User: The target is the bacterial Mut7-C RNAse domain-containing protein.

Target sequence: MKFAADRMLGKLARWLRLLGYDTIYFNEICNDQFLALAKEGRILLSRNTRLKDKVETERFLFIESDDFRAQLQEVFGKLALTPDPEKFFTRCILCNGALEPVEASNVIENVPDYVLTAHSKFSRCNRCRKVYWPGTHVTRSLDEIERLFATRKST

Starting minibinder: MEEILKELDELEEQIKRVSKNKDAFQRNLRYLRFEQKLHRIHERVLENSKEEDEEVKKEFKEKALELIENGKDFPSQLEAVRVMKEFIKSQQ

Predicted structure:
């Protein structure tokens, strides 16, 4: 499942990417170009009230909350999605590129020495080339995911 | 180092309990959290190590990281705990 988010949903888009979803985000996009992304099979996420009642596609979700936590719950609830931990941290939160494994020897110059002492598993975005490793941001993200999803699961 | 051993004992019990949880989402999420805890503890063990033989220290570091990062299951996490506990105890 793939998404497109308008400029009012930047933090939601970054979190969807963190959870492994292909999510296009634009700081600026005209309404016609945004709506055209639904024809490519993307679910449109928007808080734009001018679009809410005019859109005829089923691939449009109006986001009611202005809080990113509630927005995530809205998306997952309304689309009947379950987070997949195997997909967490597989996509670049900055540019939406795929993260690919890289050897520590190929990223020594991009990583602080103390990180190289504690980790040997690194990833690099295939688009913007940013290097990632499981640091404190991963721990904080997992804490947030657990608060949002772990106690709500129903079979 | 005694506090680290206590944390490893508690983590070991948590891993054993969670590995038996039939909720696949909860197991998989907790696996990722355990991986993060193991990374932090591994780092602390290395930072507080009194081991002077650099080859012994390197062997420990590489063995523990392999289990943490490439094991992909709870038995590998339990083995990482065991490896860290043995390294700590060897310096007491």
């Amino acid at each position: 499942m793939k998404f497109a988010a308008d400029r009012m949903l930047g933090k939601l888009a970054r979190w969807l990417r963190l959870l492994g979803y292909d999510t296009i985000y634009f700081n600026e996009i005209c309404n016609d170009q945004f709506l055209a992304l639904a024809k490519e099979g993307r679910i449109l996420l928007s808080r734009n009230t001018r679009l809410k009642d005019k859109v005829e596609t089923e691939r449009f979700l109006f986001i009611e909350s202005d809080d990113f936590r509630a927005q995530l719950q809205e998306v997952f609830g309304k689309l009947a999605l379950t987070p997949d931990p195997e997909k967490f941290f597989t996509r670049c939160i900055l540019c939406n590129g795929a993260l690919e494994p890289v050897e520590a020897s190929n990223v020594i110059e991009n990583v602080p020495d103390y990180v190289l002492t504690a980790h040997s598993k690194f990833s690099r975005c295939n688009r913007c080339r940013k290097v990632y490793w499981p640091g404190t941001h991963v721990t904080r993200s997992l804490d947030e995911i657990e608060r949002l999803f772990a106690t709500r699961k129903s079979t | 180092m005694e506090e680290i051993l206590k944390e490893l004992d508690e983590l070991e019990e948590q891993i054993k309990r969670v590995s038996k949880n039939k909720d696949a989402f909860q197991r998989n999420l907790r696996y990722l959290r355990f991986e993060q805890k193991l990374h932090r503890i591994h780092e602390r063990v290395l930072e507080n190590s009194k081991e002077e033989d650099e080859e012994v220290k390197k062997e420990f570091k590489e063995k523990a990281l392999e289990l943490i990062e490439n094991g992909k299951d709870f038995p590998s996490q339990l083995e990482a705990v065991r490896v860290m506990k043995e390294f700590i105890k060897s310096q007491q």

All structures and binding outcomes here are predictions, with no experiments behind them.

In the first trial, is binding better after swapping the binder's Q to F at position 36?

Reply: No, it is predicted to be worse. Q36 rests against the target's V138, whereas the F36 variant has no reliable placement. A bulky ring may fit poorly here. The starting design remains the parent sequence.

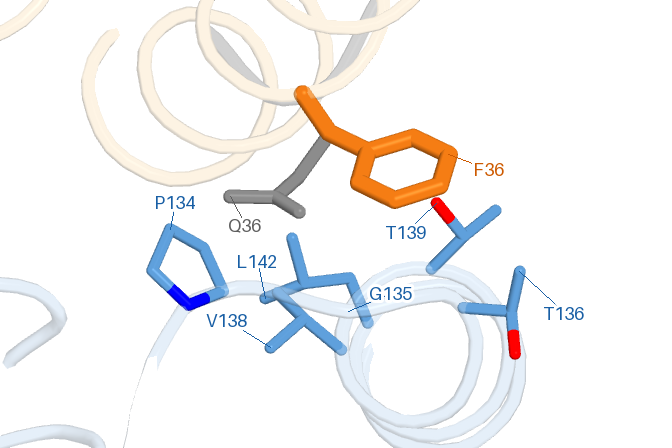
Q to F at position 36, with the old side chain gray, the new one orange and target residues, including P134 and V138, blue. Only one of the repeated predictions is pictured each time, with dashes for its possible hydrogen bonds; only those that persist from model to model count as bonds in the text.

User: With L to Y at position 32 and E to M at position 69, does it bind more tightly or more loosely?

Reply: Far more loosely, by prediction. L32 touches the target's P85 and L142, while E69 hydrogen-bonds to its S120 and K121. Methionine cannot replace those bonds well, and tyrosine may crowd the leucine's site. No dependable pose emerges, and either swap could be responsible.

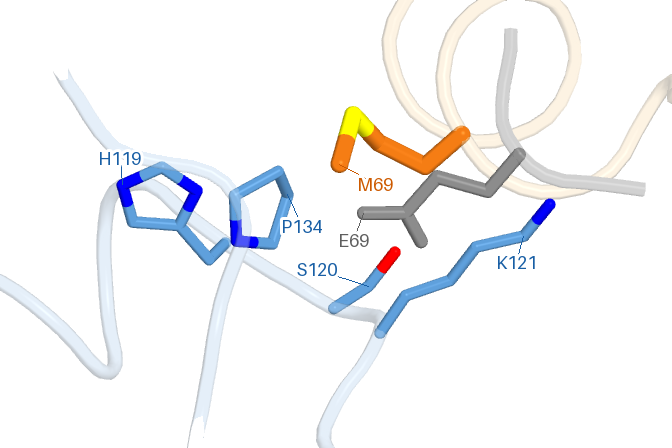
E to M at position 69, near target S120 and K121.

User: Does R to H at position 30, with Q to R at position 36, sacrifice binding strength?

Reply: Yes, predicted strength falls. Mostly neutral histidine probably gives up R30's salt bridge to target E146, while arginine puts a charge beside the target's nonpolar V138. The new contacts are uncertain.

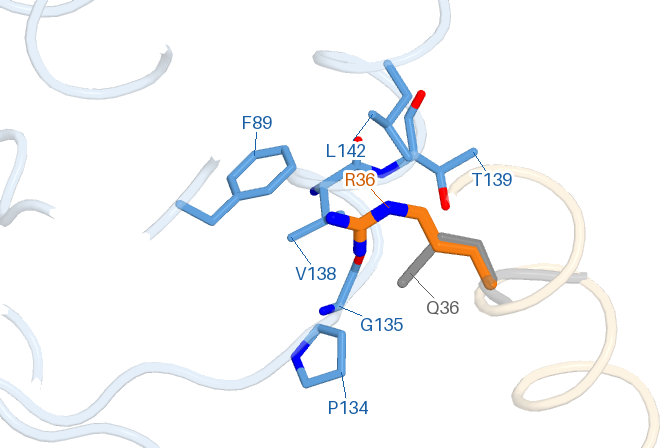
Q to R at position 36, overlaid on the earlier pose near target V138 and T139.

User: Is R to K at position 33 favorable or unfavorable?

Reply: Strongly favorable in the prediction. Both side chains lie against target L142 and form salt bridges with D143 and E146. Elsewhere, binder H39 loses a hydrogen bond to target H119. These contacts don't explain the gain. K33 joins the parent sequence.

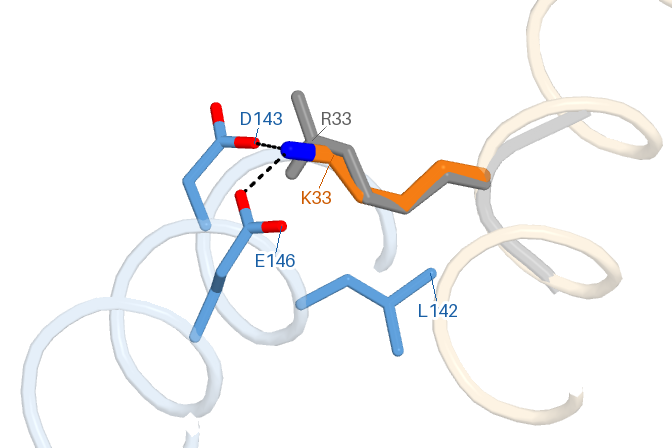
R to K at position 33, beside target L142, D143 and E146.

User: Do Q to I at position 36 and K to S at position 61 leave the target bound more firmly?

Reply: No, less firmly, as modelled. I36 still meets target V138, and binder L29 gains contact with target L142. However, K61 lies along target T117 and hydrogen-bonds to its backbone, which the short serine hardly reaches. That loss may contribute.

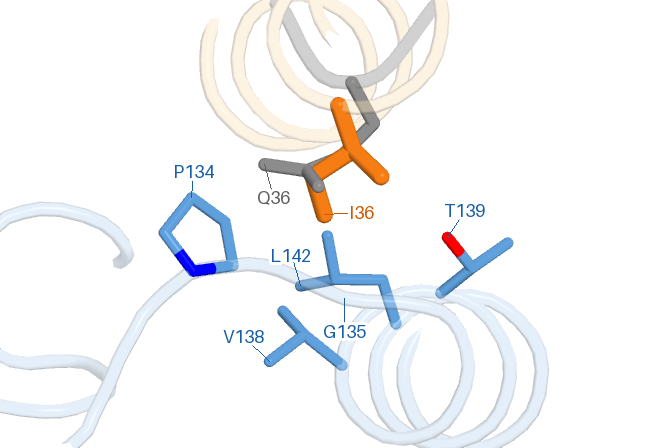
Q to I at position 36, near target V138 and L142.

User: Is binding better or worse with F to H at position 25 and Q to F at position 36?

Reply: Predicted binding is far worse. F25 sits in a nonpolar target patch made of P83, P85, F149 and A150, which probably suits the smaller, polar histidine less. The variant cannot be placed reliably, though, and F36 is also unfavorable alone.

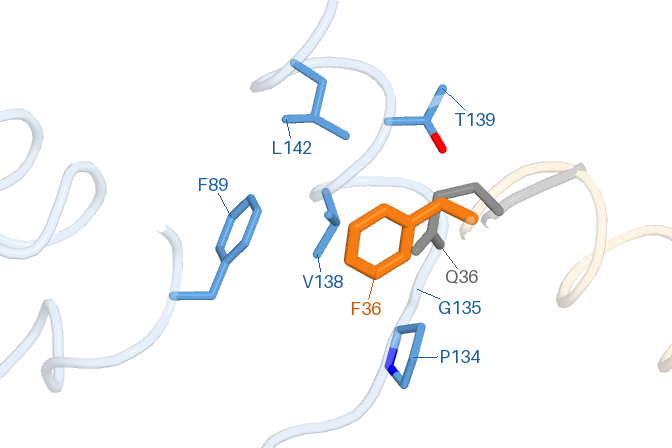
Q to F at position 36, near target F89, P134 and V138.

User: Is binding better after Q to F at position 36 with K to Q at position 61?

Reply: No, it is computed to be worse. F36 touches target P134 as well as V138, Q61 keeps the backbone bond to target T117, and binder N70 gains a hydrogen bond to target K121. The contacts leave the decline unexplained.

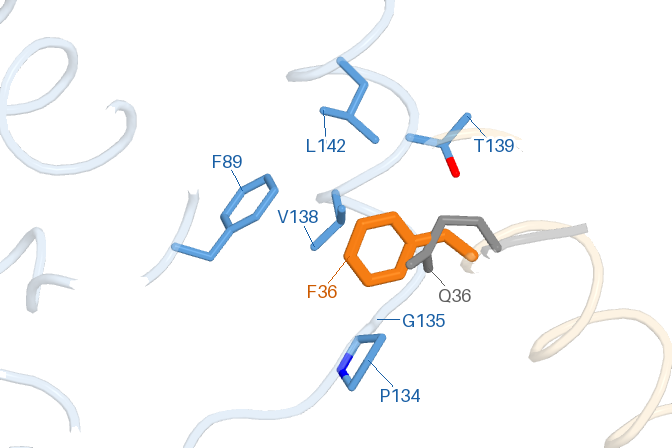
Q to F at position 36, near target P134, G135 and V138.

User: Do Q to H at position 36 and K to E at position 61 tighten or loosen binding?

Reply: They loosen it greatly in the prediction. H36 adds contacts, including hydrogen bonds to target T139 and the G135 backbone. But E61 only grazes target T117, and binder L65 loses contact with target A118 and H119. Glutamate cannot donate lysine's hydrogen bond, so this part of the interface may be coming loose.

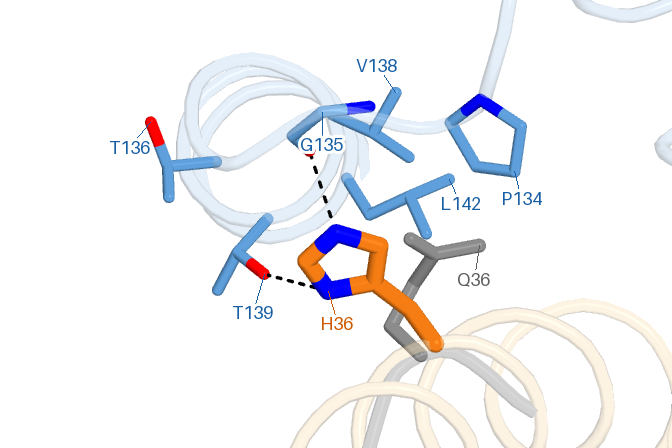
Q to H at position 36, near target G135, V138 and T139.

User: Does R to K at position 30, with K to R at position 33, cost binding strength?

Reply: Yes, modelled strength drops. K30 keeps the salt bridge to target E146, and binder N70 gains a bond to target K121. R33 still meets target L142 and D143 but lacks K33's bridge to E146. This fits the earlier preference for lysine at 33, though K30 may contribute.

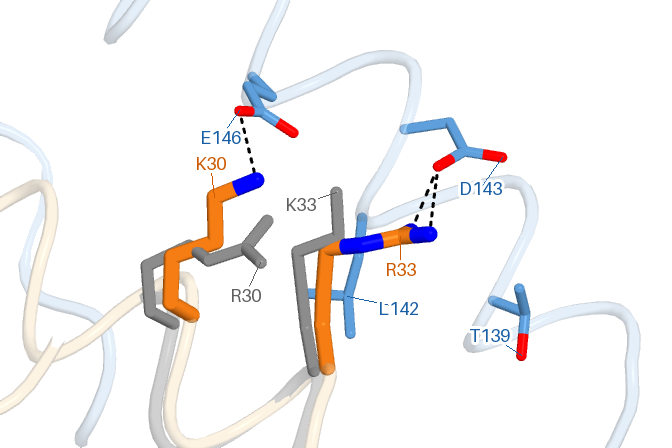
R to K at position 30 and K to R at position 33, near target D143 and E146.

User: Is Q to N at position 36, with L to I at position 46, favorable or unfavorable?

Reply: Unfavorable, by prediction. N36 stays against target V138 and adds hydrogen bonds to T139 and the G135 backbone. Either residue at binder position 46 scarcely reaches target T117. Further bonds appear to target H119 and K121, so the contacts don't account for the result.

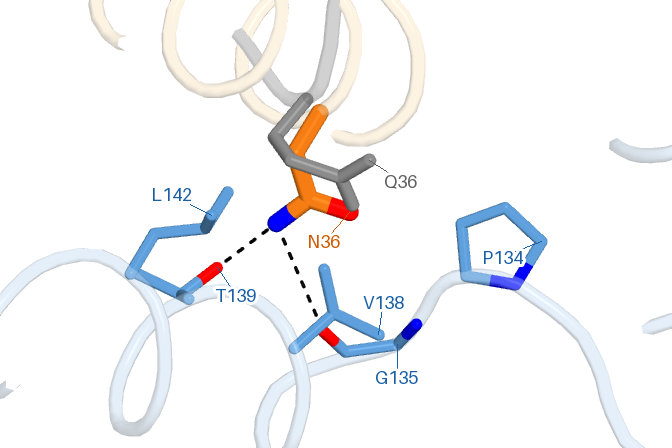
Q to N at position 36, near target G135, V138 and T139.

User: Do R to Y at position 30 and K to R at position 61 hold the target more firmly?

Reply: Yes, more firmly, as predicted. Y30 replaces the salt bridge to target E146 with a hydrogen bond and packing. R61, with its several hydrogen-bond donors, reaches the target backbone at both L116 and T117. Binder K72 also no longer sits near the like-charged target K121. Either swap may help, and both enter the parent sequence.

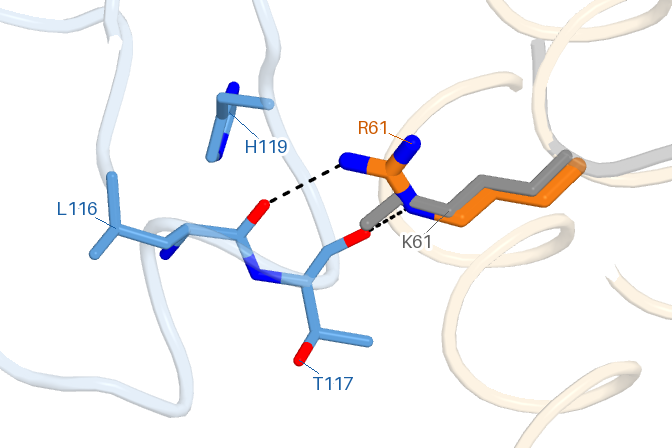
K to R at position 61, beside target L116 and T117.

User: Do F to V at position 25 and R to K at position 61 leave binding better or worse?

Reply: Far worse in the prediction, with no trustworthy pose. Valine is probably too short to span the target patch from P83 to F149, and lysine may give up the bond to target L116. This trial doesn't separate the two effects.

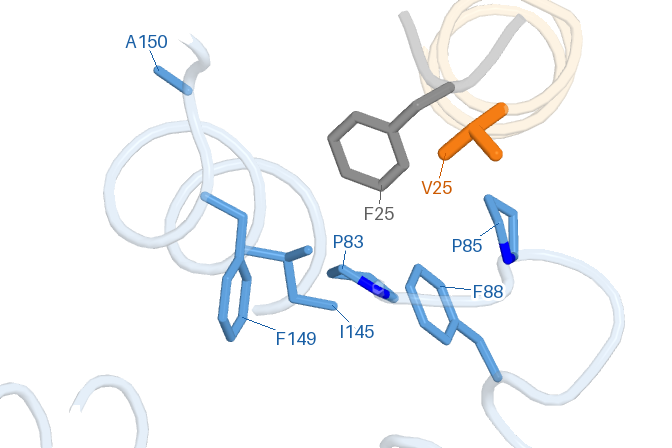
F to V at position 25, near target P83, P85, F149 and A150.

User: Is binding better after L to A at position 29?

Reply: No, it is expected to be far worse. L29 lies against target E146, and trimming it to a methyl group plausibly leaves a gap against that target helix. Where the variant would sit is unclear.

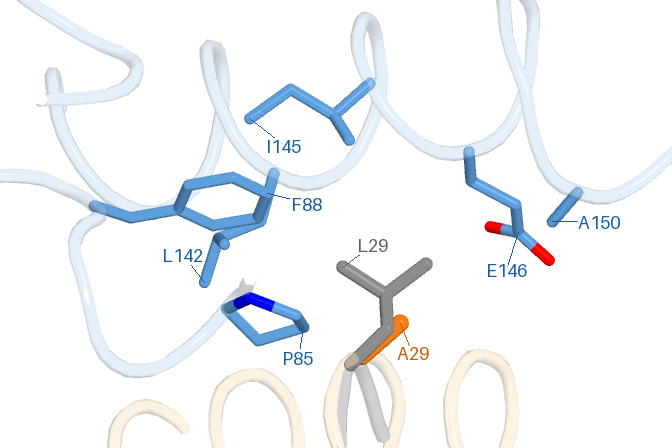
L to A at position 29, overlaid on the earlier pose near target I145 and E146.

User: With L to Y at position 29 and K to Y at position 33, is binding tighter or looser?

Reply: Much looser, as computed. Y33 cannot make lysine's salt bridges to target D143 and E146, and Y29 may be too bulky for the leucine's place. Without a reliable pose, both explanations are tentative.

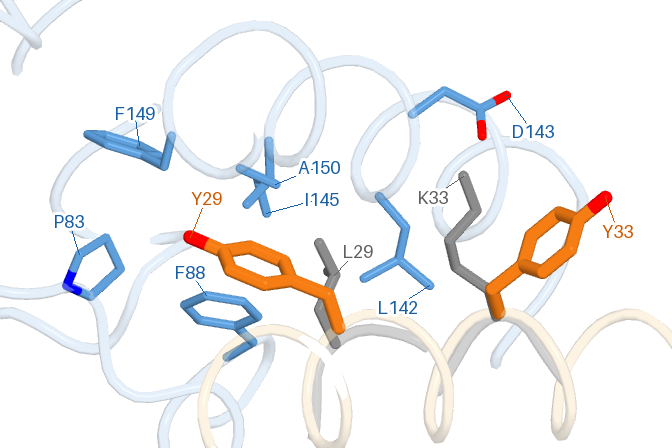
L to Y at position 29 and K to Y at position 33, overlaid on the earlier pose near target L142, D143 and I145.

User: Does Q to Y at position 26, with H to Y at position 39, sacrifice strength?

Reply: No, predicted strength improves. Q26 only brushes target A150 and K153, and Y26 makes no consistent contact. Y39 gives up histidine's bond to the target's A118 backbone but touches P134 as well as H119. That broader packing may explain the gain, although neither swap is tested alone. Both are kept.

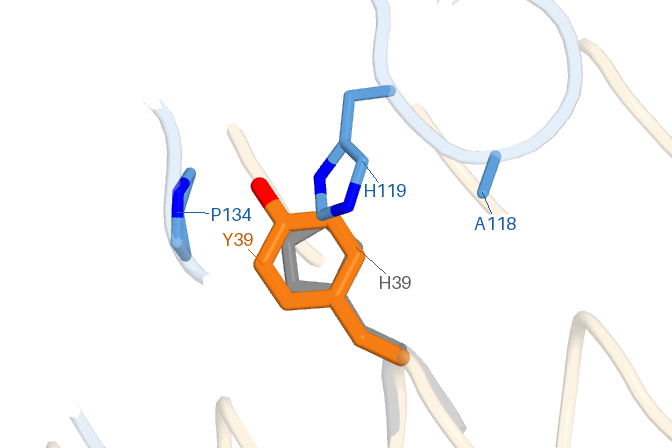
H to Y at position 39, beside target A118, H119 and P134.

User: Which design is best overall?

Reply: The one carrying Y26, Y30, K33, Y39 and R61, which is predicted to bind far better than the start.

Its sequence: MEEILKELDELEEQIKRVSKNKDAFYRNLYYLKFEQKLYRIHERVLENSKEEDEEVKKEFREKALELIENGKDFPSQLEAVRVMKEFIKSQQ

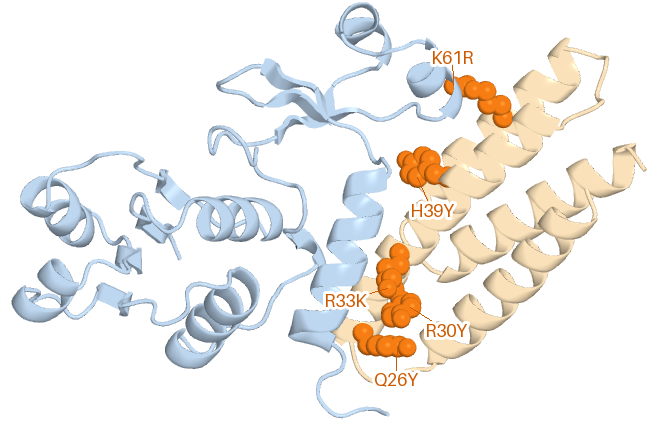
The final complex, with the target pale blue, the binder pale orange and the changed side chains as orange spheres.

User: What does this target want from a binder?

Reply: On the binder's second helix, the predictions favor sizable nonpolar side chains: F25 on the target's P83, P85, F149 and A150, L29 against I145 and E146, and L32 against L142. For the target's acidic D143 and E146, they favor lysine over arginine at 33, the only gain traced to a single swap. Tyrosines at 30 and 39 pack against target E146 and the H119 and P134 loops respectively, though each arrives with another swap.

On the third helix, they favor side chains that hydrogen-bond to the target's backbone: a long donor such as R61 for L116 and T117, and an acceptor such as E69 for S120 and K121. Between them, L65 covers target A118 and H119.

The predictions argue against shrinking L29 and, from paired swaps, against smaller residues at 25, tyrosine at 29, 32 or 33, methionine at 69, and short or acidic residues at 61. They also favor keeping Q36 against target V138. Every variant replacing it fares worse, even those that gain contacts, although only phenylalanine is tested alone.